# Nanobody variants against a Caulobacter MmcQ/YjbR family protein

The target is an MmcQ/YjbR family DNA-binding protein from Caulobacter.

Target sequence: MTPEAFRKLVLSFPRAREREVLGTREYRVRDRAFATWGWPQDGWITVKVPASEQEAFIRRYAACQSIPGRPGVMRLYLADVEENDIRPVVDAAWKLAVALD

Starting nanobody (VHH), numbered sequentially along the chain: QVQLQESGGGSVQPGGSLTLSCAASGYTSSIAVMGWFRQAPGKENEGVAAIIVELGSTTYADSVKGRFTISRDNAKDTVYLRMNSLKPEDTAIYYCASSTDMFISREDMKYWGQGTQVTVSS

Computed backbone of the complex, before any changes:
């Protein structure tokens, strides 16, 4: 999916806001970030989900990659991702951010 | 808990170079991101550079790209900011910061150093 489609998807969640950070984009609810574009590198996104849900997402979606030592944090190459596949992942990340707030 | 200590600040002429260091101590295995921030007089705190501990990926503010380099010594839990081609606009207090998450905004940082002054003037 395109960066613009990802941005639109993430911003469709209640109180989700975008911030430009060091040439990347960060998505947050108040003080809790839950997704990025252009980090950890160009063309990639990061999504933070509950650690207990991470393994199920990785099994279901081949595009989800873990980051060593960071439970619940996944990275994806956005060009390989379809909106209907990533929407449940973004929903889980947004719910986590709201619950921790 | 994590403690951060900056060093290496000082005064230089325009076009000069400085290297800042940030030593981390305490529960350093929890650190996911380390970054440098700066605050000039009368301006807001802004991000300068960030590095992911596990991946080594880096990013920079547009104003410092090509002049500044962030790096990390994995063995020493120490992050460096090499600053070349310094300009008067780079004059600020520089802060080291760290997060246990992969996010790099000022608001995502949990631990902060006390700051070190960098002054660029003729």

All structures and shifts in binding described here are computational predictions, not measurements.

## Around target Arg70 and Trp39

The A32D change, in CDR1, is expected to reduce affinity. The binder's Ala32 rests against Arg70, in a target loop, and aspartate keeps that contact while adding a salt bridge. However, the backbone hydrogen bond from binder Ile31 to the same arginine disappears. The new charge pair may not repay that loss and the cost of drawing a carboxylate out of water. Ala32 is retained.

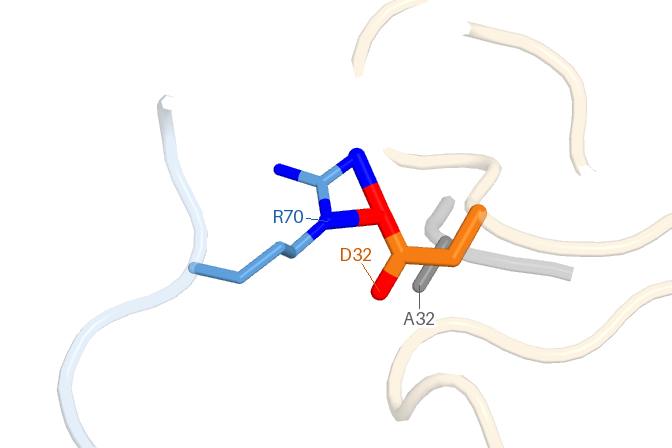
The A32D change beside target Arg70, with the old side chain in gray, the new one in orange and the target in blue. Throughout, dashed lines are the polar contacts of just the one model drawn; the description keeps to bonds found in a majority of the models.

With A50K, in CDR2, computed binding goes down sharply. The binder's Ala50 only grazes target Leu22 and Trp39, and the lysine variant yields no reliable model of the complex, so its contacts cannot be read. A long, charged side chain plausibly fits poorly beside these hydrophobic residues. The starting sequence remains the working design.

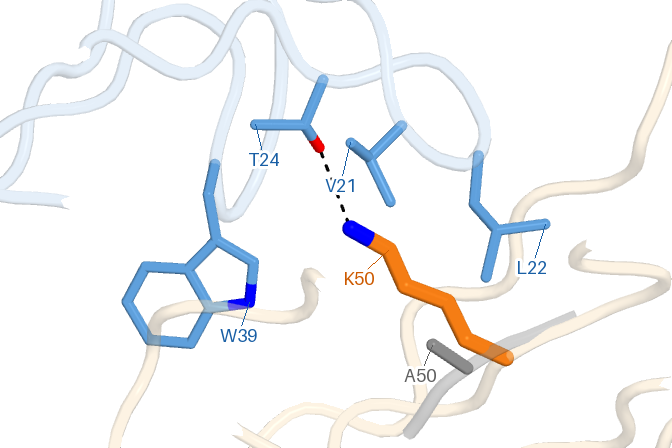
The A50K change with target Val21, Leu22, Thr24 and Trp39.

## The target strands and the interface margins

The CDR3 variant F103L underperforms in silico. The binder's Phe103 lies across the target strands, touching Ala33, Phe34, Ala35, Thr36 and Lys48, whereas leucine reaches only Ala33. Binder Ser105 also trades its hydrogen bond to target Glu26 for one to Arg19. Although leucine is hydrophobic, it seems too small to cover the surface that a flat ring spans, and the change is dropped.

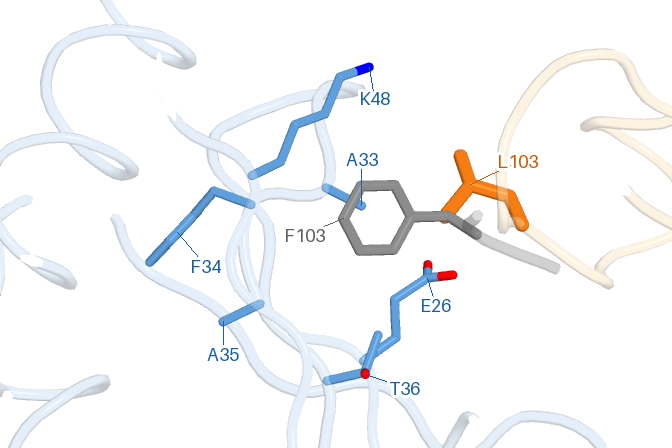
The F103L change with target Glu26, Ala33 through Thr36, and Lys48.

F103W, at the same position, leaves predicted affinity about where it was. Tryptophan preserves the phenylalanine's contacts and extends to target Thr46, while binder Ser105 gains a hydrogen bond to Arg19. Together with the leucine result, this suggests that an aromatic ring suits the site and that phenylalanine is already large enough. The working design keeps Phe103.

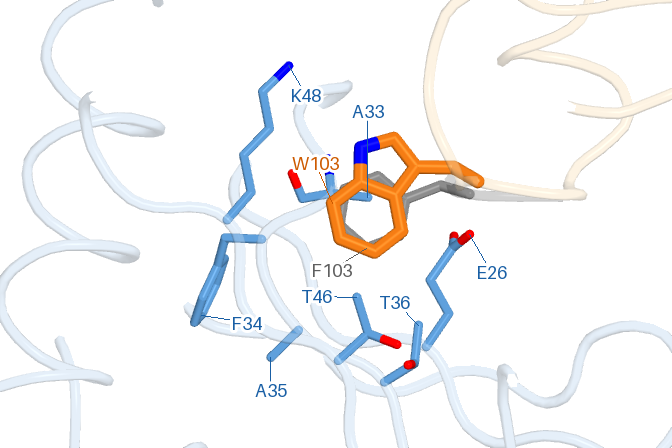
The F103W change with target Ala33 through Thr36, Thr46 and Lys48.

Computed binding holds steady with E54S, in CDR2. The binder's Glu54 makes only glancing contact with target Pro68 and Arg70, and serine is similarly peripheral, brushing Ile67 and Pro68. The glutamate forms no salt bridge in this model, which may be why its charge is not missed. The change is not adopted.

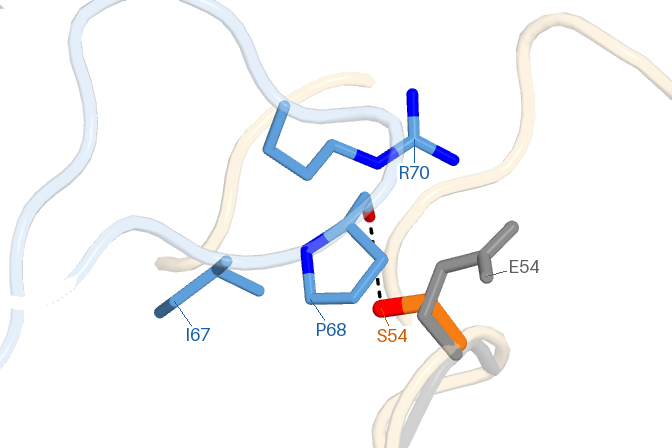
The E54S change with target Ile67, Pro68 and Arg70.

The E107V variant, in CDR3, performs on a par with the working design in silico. The binder's Glu107 forms a salt bridge with Arg19 on a target strand, while valine merely skims Arg19 and Arg28. Salt bridges open to solvent often contribute little, because water competes for both charges, and that may apply here. Glu107 stays.

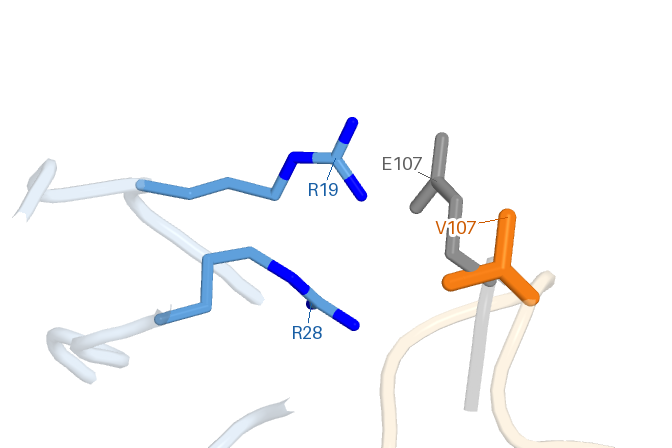
The E107V change with target Arg19 and Arg28.

## The target loops and the Arg19 edge

I52N, in CDR2, is expected to enhance affinity. The binder's Ile52 sits against Trp39 and Pro40 in a target loop, and asparagine keeps both partners without forming a new hydrogen bond to the target. The differences lie elsewhere, as binder Leu55 now meets target Arg75 and binder Met102 meets Pro40. The smaller, polar side chain may let its neighbors settle closer, although the contacts at position 52 do not themselves explain the gain. This variant becomes the working design.

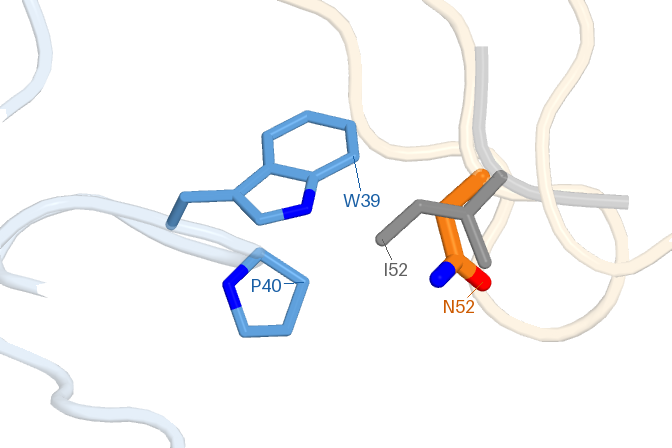
The I52N change with target Trp39 and Pro40.

On this background, A32Y in CDR1 has no clear effect on computed binding. Tyrosine keeps the alanine's contact with target Arg70 and also reaches Ile67. Binder Ser30 gains a backbone hydrogen bond to Arg70, and binder Met102 picks up Val47 but leaves Pro40 and Ile67, while Leu55 loses target Arg75. These gains and losses appear to cancel. Unlike aspartate, the ring spares the hydrogen bond from binder Ile31, which could explain why it is tolerated. The change is not carried forward.

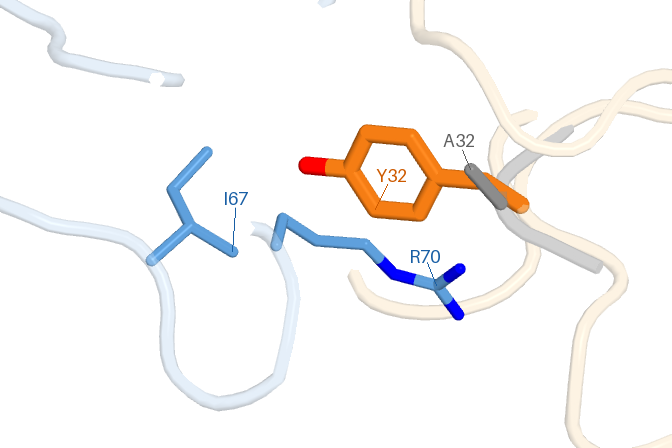
The A32Y change with target Ile67 and Arg70.

Predicted affinity is essentially unchanged by S57L, in CDR2. The binder's Ser57 hydrogen-bonds to the backbone of target Pro40. Leucine cannot make that bond with its side chain and instead leans on Pro40 and Gln41. Nonpolar contact seems to be an even exchange for the polar one, and the serine is kept.

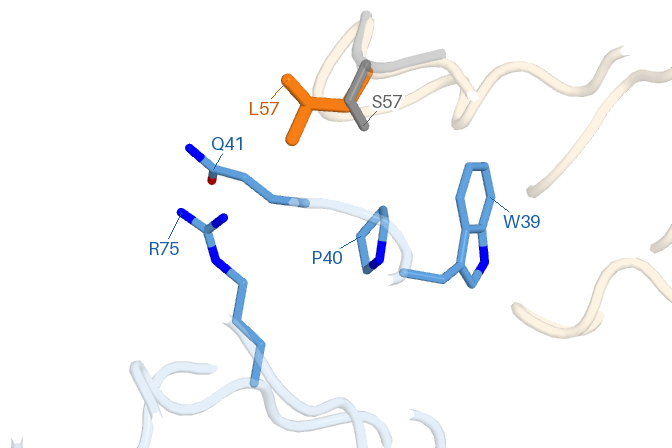
The S57L change with target Trp39, Pro40, Gln41 and Arg75.

The CDR1 variant I31M matches the working design in silico. Binder residue 31 holds target Arg70 through a backbone hydrogen bond, which methionine makes just as isoleucine does. The contact between binder Leu55 and target Arg75 lapses without evident cost. Because the bond to Arg70 uses the main chain, the side chain probably matters little here, and Ile31 remains.

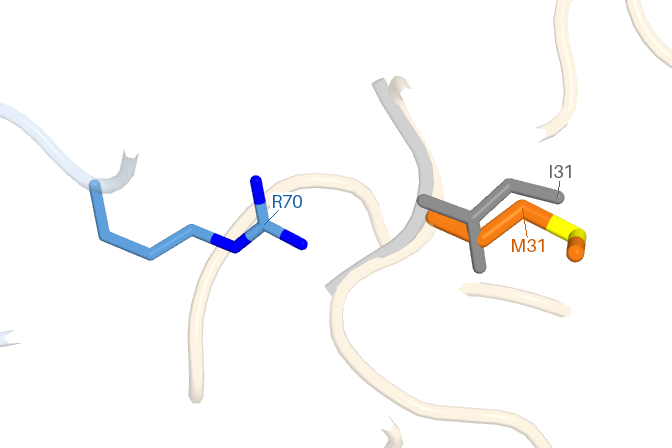
The I31M change with target Arg70.

Computed binding goes down with S105Q, in CDR3. In the working design, the binder's Ser105 hydrogen-bonds to both Arg19 and Glu26 on the target strands. Glutamine keeps the bond to Arg19 and presses against Arg19, Val21 and Glu26, but no longer hydrogen-bonds to Glu26. That glutamate instead gains a contact with binder Phe103 and a backbone hydrogen bond from Ile104, while binder Arg106 comes close to the like-charged Arg19. The longer side chain may crowd the site and introduce repulsion that outweighs the added contacts. Ser105 is retained.

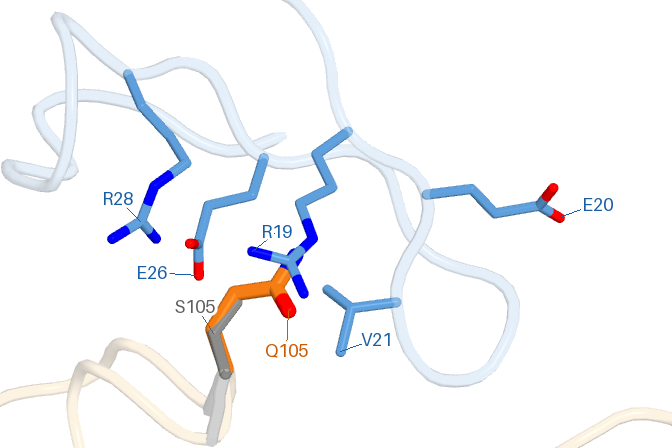
The S105Q change with target Arg19, Val21, Glu26 and Arg28.

The E54D variant, in CDR2, outperforms the working design in silico. With Asn52 present, the binder's Glu54 now forms a salt bridge with target Arg70. Aspartate preserves it and also nestles against Ile67 and Arg70. Being one methylene shorter, it may hold the charge closer to the loop with less flexibility to give up. This is compatible with the neutral serine result, where the glutamate being replaced had no salt bridge to lose. E54D joins I52N in the working design.

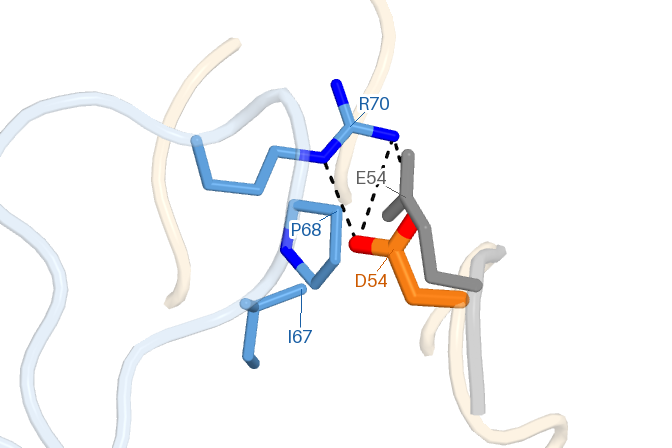
The E54D change with target Ile67, Pro68 and Arg70.

T59L, in CDR2, is expected to leave affinity much the same. The binder's Thr59 hydrogen-bonds to the backbone of target Leu22 and touches Leu22, Thr24 and Trp39. Leucine keeps the packing but gives up the bond. Nearby, binder Val33 gains contact with target Trp39 and binder Leu55 with Gln41, while binder Ile104 loses Leu22. As at position 57, added nonpolar surface apparently offsets a lost hydroxyl. The threonine stays.

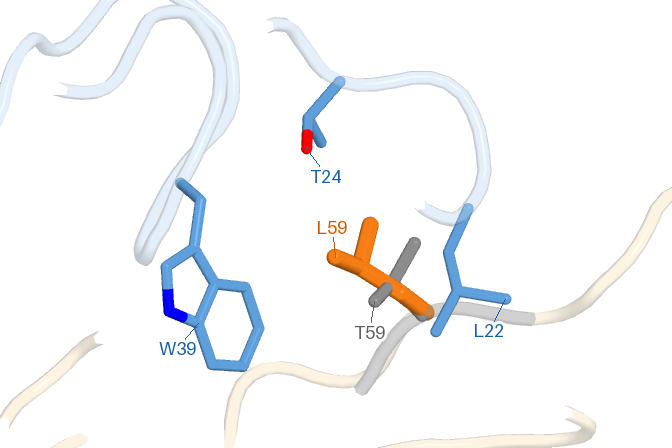
The T59L change with target Leu22, Thr24 and Trp39.

## Around target Trp39, Thr46 and Lys48

With M102D, in CDR3, computed binding goes up. In the working design, the binder's Met102 makes a backbone hydrogen bond to target Trp39 and lies against Thr46 and Val73. Aspartate gives up Val73 but keeps the other interactions, and it adds a hydrogen bond to Thr46 and a salt bridge with Arg75. Binder Asp54 also shifts its packing from Ile67 and Arg70 to Arg75, pairing with that arginine while keeping its salt bridge to Arg70, and binder Leu55 reaches target Gln41. A hydroxyl and a positive charge together plausibly make this site better suited to a carboxylate than to methionine. The change is carried forward.

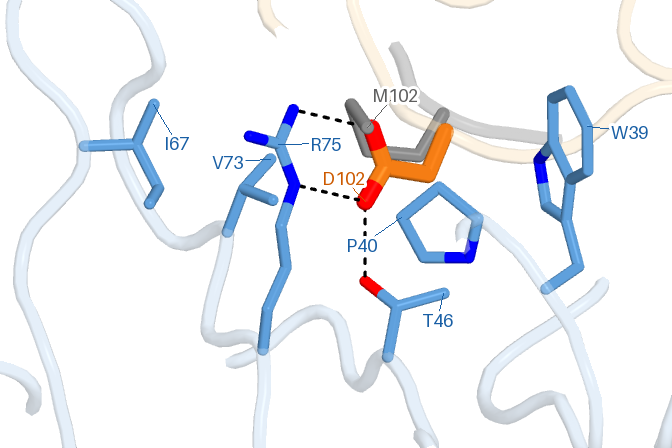
The M102D change with target Trp39, Thr46, Val73 and Arg75.

F103L, applied to this updated CDR3, is expected to reduce affinity. Leucine again touches only target Ala33, abandoning the ring's contacts with Phe34, Ala35, Thr36 and Lys48. New packing by binder Asp101 on target Lys48 and by binder Asp102 on Val73 evidently does not compensate. The same result on two backgrounds strengthens the inference that this position needs a broad aromatic face, and Phe103 is kept.

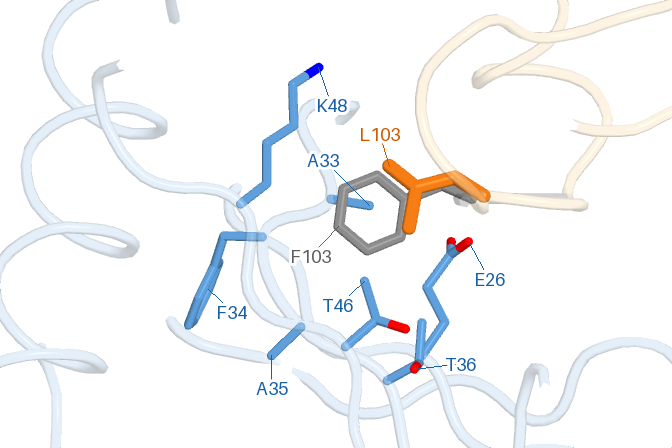
The F103L change with target Ala33 through Thr36, Thr46 and Lys48.

The CDR2 change I51T makes no appreciable difference in silico. Isoleucine and threonine alike have only marginal contact with target Trp39, and the variant otherwise differs by a contact between binder Thr59 and target Thr24. Position 51 appears to contribute little directly to the interface, and the working design is left as it is.

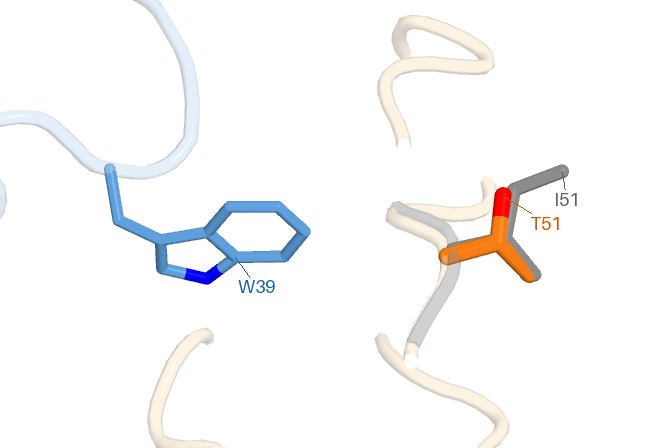
The I51T change with target Trp39.

The D102L variant, in CDR3, underperforms in silico. Leucine retains the backbone hydrogen bond to target Trp39 and touches Val73, but loses the aspartate's interactions with Thr46 and its salt bridge with Arg75. Binder Asp54 also leaves Arg75 and returns to packing against Ile67 and Arg70. Binder Ser29 loses a backbone hydrogen bond to Arg70, while Thr59 gains target Thr24. Both hydrophobic residues modelled at position 102 thus fare worse than aspartate, suggesting that the polar network around Arg75 is worth more than packing on Val73. Asp102 is retained.

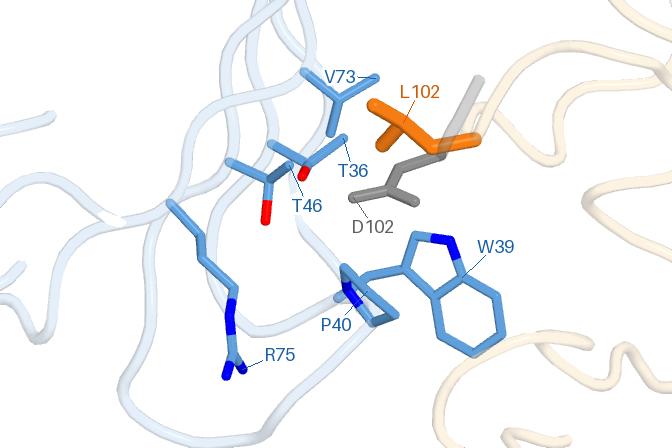
The D102L change with target Trp39, Thr46, Val73 and Arg75.

## The interface as a whole

The best design overall carries I52N, E54D and M102D. Its interface is modelled with confidence, and it is predicted to bind far better than the starting nanobody.

Final sequence: QVQLQESGGGSVQPGGSLTLSCAASGYTSSIAVMGWFRQAPGKENEGVAAINVDLGSTTYADSVKGRFTISRDNAKDTVYLRMNSLKPEDTAIYYCASSTDDFISREDMKYWGQGTQVTVSS

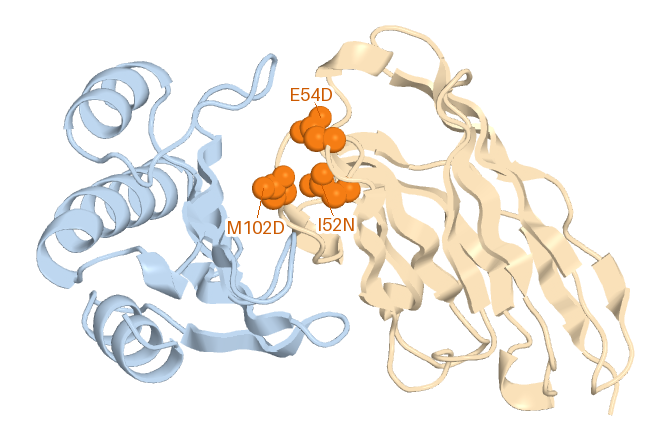
The whole final complex, with the target in pale blue, the binder in pale orange and the side chains altered by I52N, E54D and M102D as orange spheres.

The predictions favor a binder that combines an aromatic anchor with short, well-placed acidic side chains. Binder position 103 needs a ring, phenylalanine or tryptophan, across target Ala33 through Thr36 and Lys48. Aspartate is preferred at 102, where it engages target Thr46 and Arg75, and at 54, where it links Arg70 and Arg75. Asparagine is favored over isoleucine at 52, against target Trp39 and Pro40, and the small serine at 105 fits between target Arg19 and Glu26. Backbone hydrogen bonds from CDR1 to Arg70 appear worth preserving. Binder Asp101, Ile104 and Asp108 also contact the target, at Lys48, the Val21, Leu22 and Trp39 patch, and Arg28 respectively, but no variant probes their importance.

Binder positions 31, 51, 57, 59 and 107 accept the substitutions modelled, as position 32 accepts tyrosine, with no predicted gain. The computed results argue against leucine at 102 or 103, glutamine at 105 and especially lysine at 50. They also disfavor aspartate at 32, so a negative charge near the target's arginines is expected to help only where it fits without costing the hydrogen bonds already in place.